User: What surface does this nanobody cover on its target, a pyridoxamine 5'-phosphate oxidase-like protein from Streptomyces?

Target: MTDLPPELRDLIASGPMAHLSTINADGSPQVTVIWIGVDGGDLVSGHMSRHVKLRNIERDPRVVLSFDAPRKPGVFLNPYAVLRARATVQPSEDAWDLLNRLAKTYISPDAGFPGEKTPGYIVRYSVERIGGVGPWVPTAH

Starting nanobody: EVQLVESGGGLVQTGDSLRLSCAASGSDGIIDIMAWFRQAPGKQRELVARVFLTGKANYADFAKVRFTISRDTAKQTVYLQMSSLRPEDTAVYYCAVKESIRTYWGQGTQVTVSS

The two are predicted to dock like this:
Amino acid sequence: MTDLPPELRDLIASGPMAHLSTINADGSPQVTVIWIGVDGGDLVSGHMSRHVKLRNIERDPRVVLSFDAPRKPGVFLNPYAVLRARATVQPSEDAWDLLNRLAKTYISPDAGFPGEKTPGYIVRYSVERIGGVGPWVPTAH
Amino acid sequence: EVQLVESGGGLVQTGDSLRLSCAASGSDGIIDIMAWFRQAPGKQRELVARVFLTGKANYADFAKVRFTISRDTAKQTVYLQMSSLRPEDTAVYYCAVKESIRTYWGQGTQVTVSS
């Protein structure tokens, strides 16, 4: 487990669209877009159905998450984060509530999650390595 | 459980300055964002400014020139310095903080700007 640098916490708190890569049964990559949040030293996402990405994680917990910093005019190399992580899927009565809290970030501060409150799944990500371009990348020493 | 105590609101005249403060207590973790929102009568609550853990800040367009947000991480306190106040700035100002995925709100402090 790797501690999350303050700069990475800022990036995640800003609500970047997270690209989640998982491994299909045939070994090919799958990429989907998710909402992501920080919970303690881990990352979390909520899901209302048992999607292919969740079945992929249950079979092989190795995942990669990536997200960009906000694009700024005039920046030659826009920063981005690449997180190598291990994920776990848990059936949860709290998945809708997690999505409802994330909606405050991804939609608007007064927003609620628009789906029906039903049981779902929470995915927890334990970050193992941080890469990409930006201040969150560790310095080798 | 994070608890928020706002202070610094009041009645002022057009052109005056005012400094809002909000102290957070009861946090067991890292507060990633501290922010100020406002809500005028009959309007939706809107972001004024937010400041991140590293000190980076975002401002609403109406606030970019006249308002400054800052945070003191040691005191877990966020400030909003408001300058050149106008009657349209009249609103209840709410402190908000984001600890991990959870958002907590203060009870609000009234700012009234008279002509």

Reply: It covers the target's helical stretch from P6 to S14, the strand around G37, a second helix carrying R101 and T105, and the loop residue P109. Numbering is sequential along each chain, not an antibody scheme. All structures and outcomes here are computed, and none is confirmed by experiment.

User: The binder's I30, in CDR1, rests against the target's R9. Is I30D likely to gain or lose affinity?

Reply: It is likely to lose a great deal, and no reliable pose emerges. Aspartate might seem a natural partner for arginine, but it gives up a nonpolar contact and may repel the binder's nearby D32.

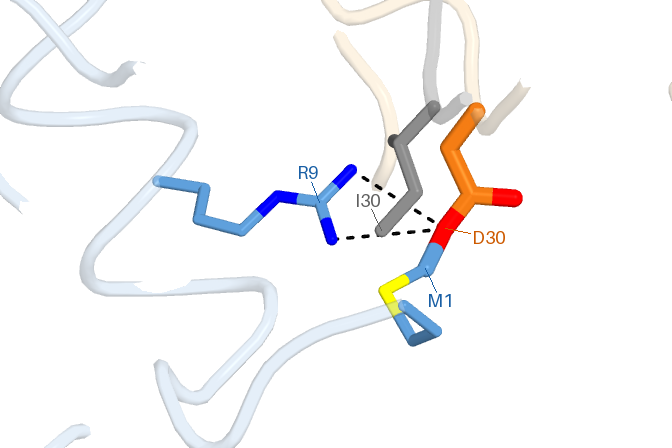
I30D beside target M1 and R9, with the old side chain gray, the new one orange and target residues blue. Throughout, dashed lines are the polar contacts of just the one model drawn; the text counts only contacts that most of the models share.

User: In CDR2, T54 touches target P6 and E7 and hydrogen-bonds to D10. In CDR3, S100 grazes target R9 and V38 to G40. Does binding drop with T54V/S100G?

Reply: Yes, predicted binding drops steeply, and the placement becomes uncertain. Valine lacks threonine's hydroxyl and glycine may loosen the loop, so either could be responsible.

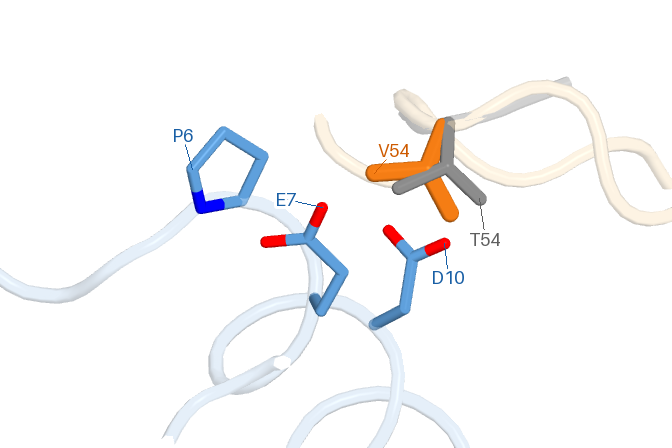
T54V laid onto the earlier pose, near target P6, E7 and D10.

User: Returning to I30 and its contact with target R9, is I30L affinity-enhancing, reducing or neutral?

Reply: Strongly affinity-reducing in the prediction, with no dependable pose. Since leucine and aspartate both fare badly, isoleucine's particular shape may matter more than hydrophobicity alone.

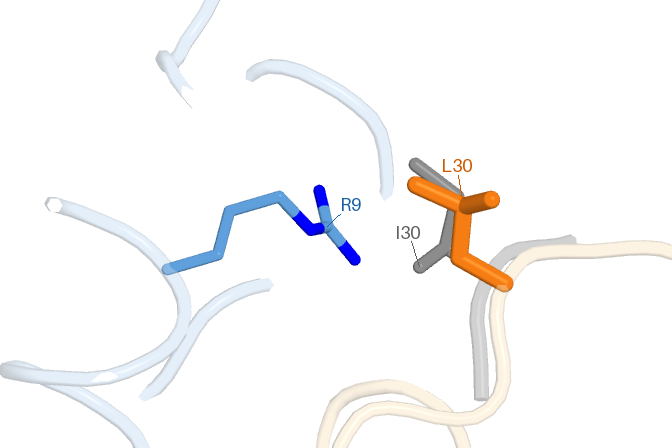
I30L next to target R9.

User: Would S100D, replacing the serine that skims target R9 and V38 to G40, be a step backward?

Reply: No, it is a predicted step forward and becomes the best design so far. D100 forms a salt bridge with target R9, lies against V38 and D39, and hydrogen-bonds to the G40 backbone. These gains apparently outweigh the like charge of D39 nearby.

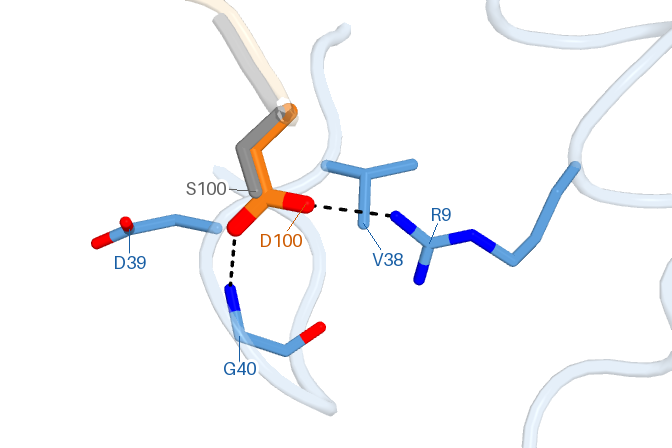
S100D among target R9, V38, D39 and G40.

User: With D100 kept, CDR2's L53 touches target P6 and R9, and its backbone bonds to D10. CDR3's I101 contacts target G37, V44, L98 and R101, and pairs with the V38 backbone. Would L53S/I101V destabilise the complex?

Reply: Yes, it is likely to be severely destabilised, and the model cannot place the binder confidently. Both replacements shrink nonpolar side chains and probably leave gaps, though their effects cannot be separated.

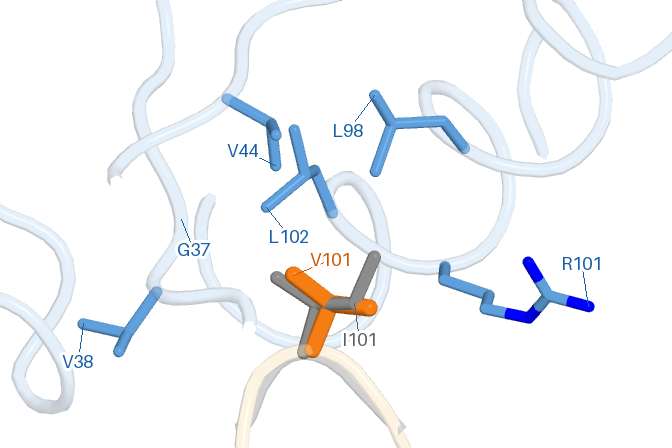
I101V with target G37, V38, V44, L98, R101 and L102.

User: Neither N58 in CDR2 nor T103 in CDR3 has a lasting target contact. How would N58Q/T103S fare against the best design so far?

Reply: Likely better, so both replacements join D100 in the best design so far. Q58 still makes no steady contact, and S103 only brushes target K104. That hardly explains the gain, and neither can be credited alone.

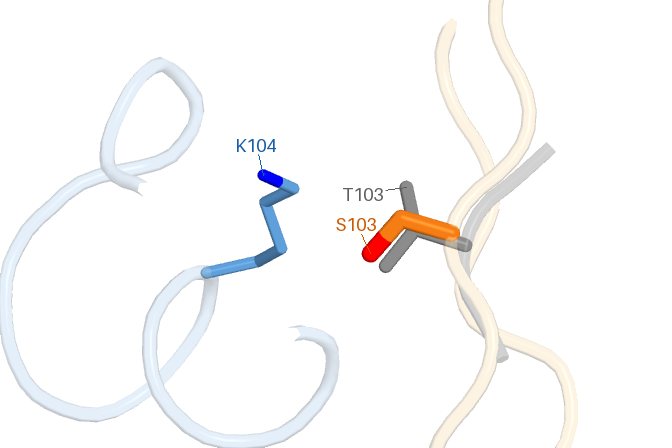
T103S near target K104.

User: F52, in CDR2, lies on target D10, A13 and S14. Is F52Y likely to gain or lose affinity?

Reply: It is expected to lose heavily, and no convincing pose remains. The added hydroxyl may find neither room nor a partner against this helix.

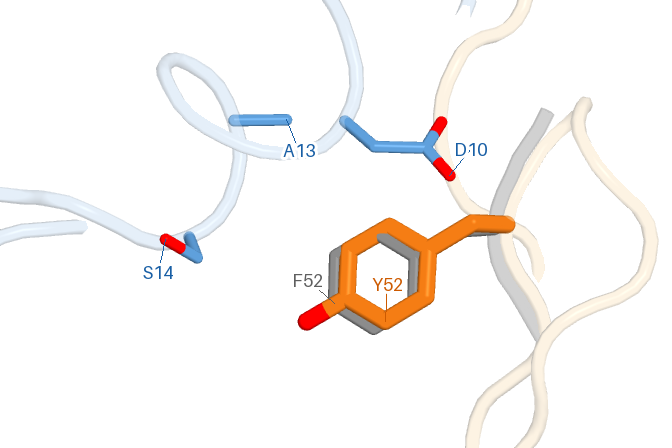
F52Y laid onto the earlier pose, with target D10, A13 and S14.

User: F52H/I101Q changes that same ring and the isoleucine now nestled against target G37, L98, R101 and L102. Does binding drop?

Reply: Yes, computed binding falls sharply, with no trustworthy placement. Both replacements bring polar groups into largely nonpolar contacts, where shedding water is probably costly. Either or both could be at fault.

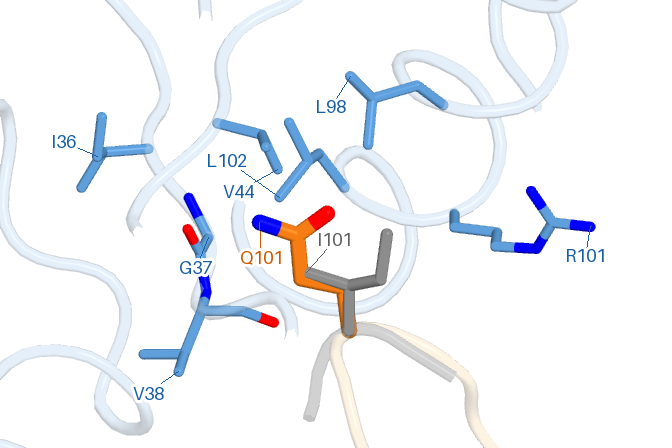
I101Q laid onto the earlier pose, with target residues including G37, V38, L98, R101 and L102.

User: L53 sits against target P6 and R9. How would you categorise L53F?

Reply: As markedly affinity-reducing, by prediction. F53 keeps the P6 contact and the backbone bond to D10 but loses R9. A rigid ring seems to fit this spot less well than leucine.

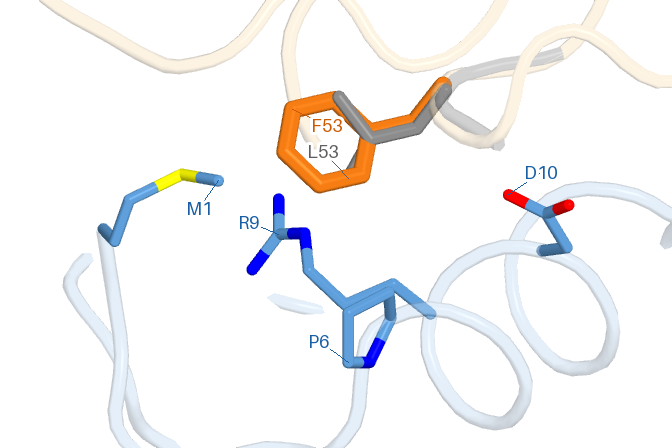
L53F with target M1, P6, R9 and D10.

User: CDR3's R102 leans on target R101, despite their shared positive charge. Would L53F/R102M, which also replaces the leucine on P6 and R9, be a step backward?

Reply: Yes, modelled binding worsens greatly. Removing the like charge does not rescue L53F, and now even the pose is uncertain, which suggests that the arginine may help hold it.

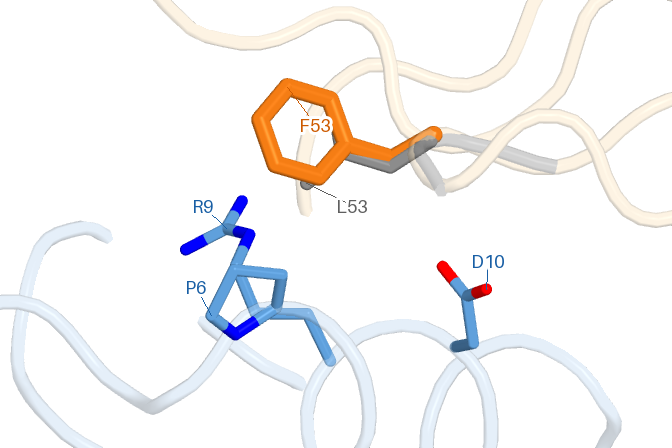
L53F, from the double variant, beside target P6, R9 and D10.

User: T54W/R102V replaces the threonine bonded to target D10 and the arginine against target R101. Would it destabilise the complex?

Reply: Yes, probably by a lot, and no clear binding mode is found. Tryptophan is bulky and, like valine at 54, lacks the hydroxyl, but the change at 102 could also contribute.

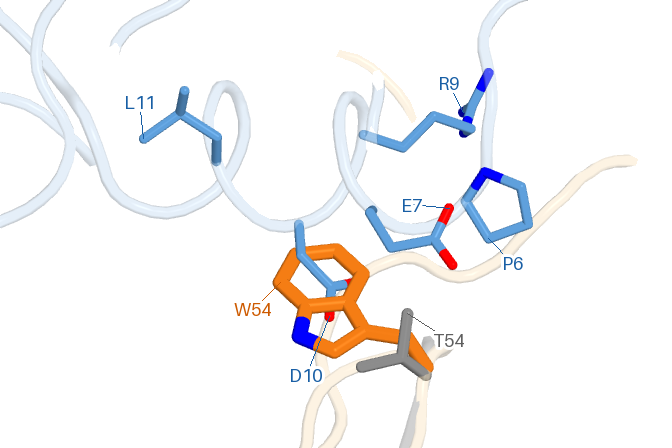
T54W laid onto the earlier pose, with target P6, E7, R9, D10 and L11.

User: How would L53K/R102E compare, with lysine for the leucine on target P6 and R9, and glutamate for the arginine beside target R101?

Reply: Likely worse than the best design so far. The binder adopts a different pose, where K53 hydrogen-bonds to target S49 and the M48 backbone, and E102 touches target V33. The conceivable salt bridge to target R101 does not appear, perhaps because the new charges disfavor the original fit.

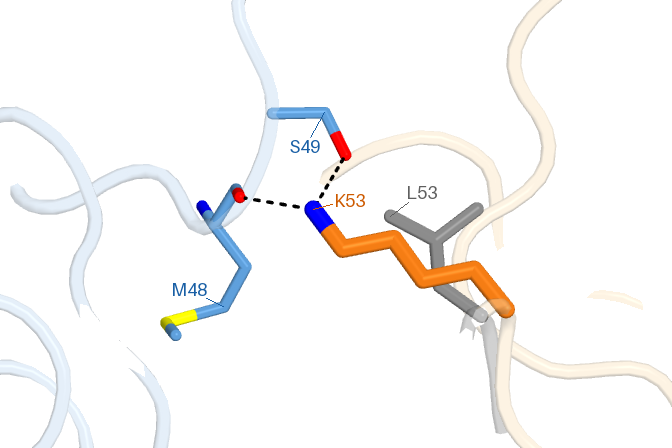
L53K near target M48 and S49, with the old binder laid onto the new pose.

User: Take the same two residues, on target P6, R9 and R101. Is L53V/R102F likely to gain or lose affinity?

Reply: A large loss is predicted. F102 still meets target R101, while V53 keeps P6 and the backbone bond to D10 but misses R9. That echoes L53F and suggests leucine is suited to reaching both, although F102 may share the blame.

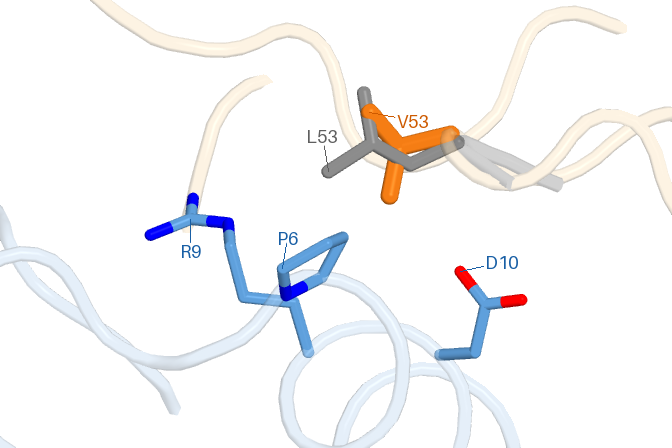
L53V with target P6, R9 and D10.

User: R102L/S103M changes the arginine against target R101 and the serine brushing target K104. Does binding drop?

Reply: Yes, it is predicted to drop a long way. L102 stays against target R101, and M103 has no stable contact. The contacts explain little, but again removing the like charge brings no net benefit.

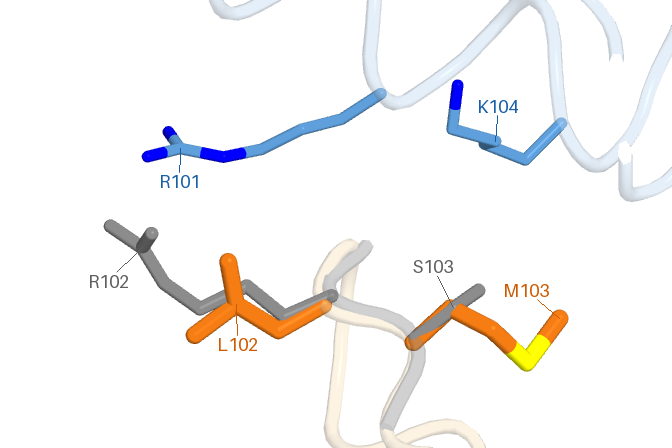
R102L/S103M near target R101 and K104.

User: D32, in CDR1, forms a salt bridge with target R9 and touches A13. Is D32I enhancing, reducing or neutral?

Reply: Its computed effect is strongly affinity-reducing, leaving no credible pose. Isoleucine cannot pair with the arginine's charge, so that salt bridge probably serves as an anchor.

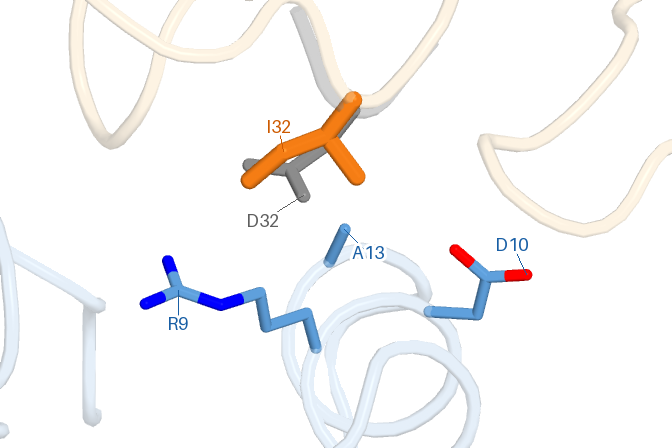
D32I beside target R9, D10 and A13.

User: Which design is best overall?

Reply: The one carrying N58Q/S100D/T103S. It is predicted to bind far better than the start, with a confidently modelled interface.

Final design: EVQLVESGGGLVQTGDSLRLSCAASGSDGIIDIMAWFRQAPGKQRELVARVFLTGKAQYADFAKVRFTISRDTAKQTVYLQMSSLRPEDTAVYYCAVKEDIRSYWGQGTQVTVSS

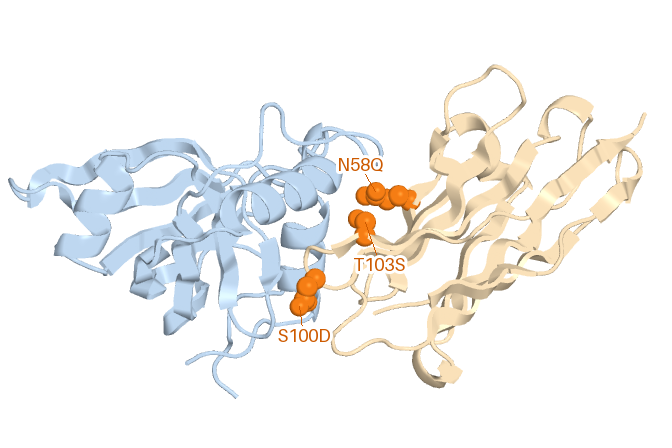
The final complex, with the target pale blue, the binder pale orange and the side chains that differ from the start as orange spheres.

User: What does this target want from a binder?

Reply: The predictions favor surrounding target R9 with aspartates at binder positions 32 and 100, isoleucine at 30 and leucine at 53. Along the same helix, they favor phenylalanine at 52 over A13 and S14, and a small hydrogen-bonding threonine at 54 for D10.

Binder I101 supplies nonpolar bulk between the target's strand and second helix, while its backbone pairs with V38. Binder R102 appears worth keeping despite its charge, although it is only ever replaced alongside another residue. Binder I33 on A13, K98 on A13 and T105, and framework F37 and W105 on P109 complete the interface but are untested.

The predictions argue against removing the charge at 32, adding polarity at 52 or probably 101, and reshaping the nonpolar contacts, where even I30L is costly. The gains come instead from positions with little or no initial contact, most clearly by giving target R9 another acidic partner.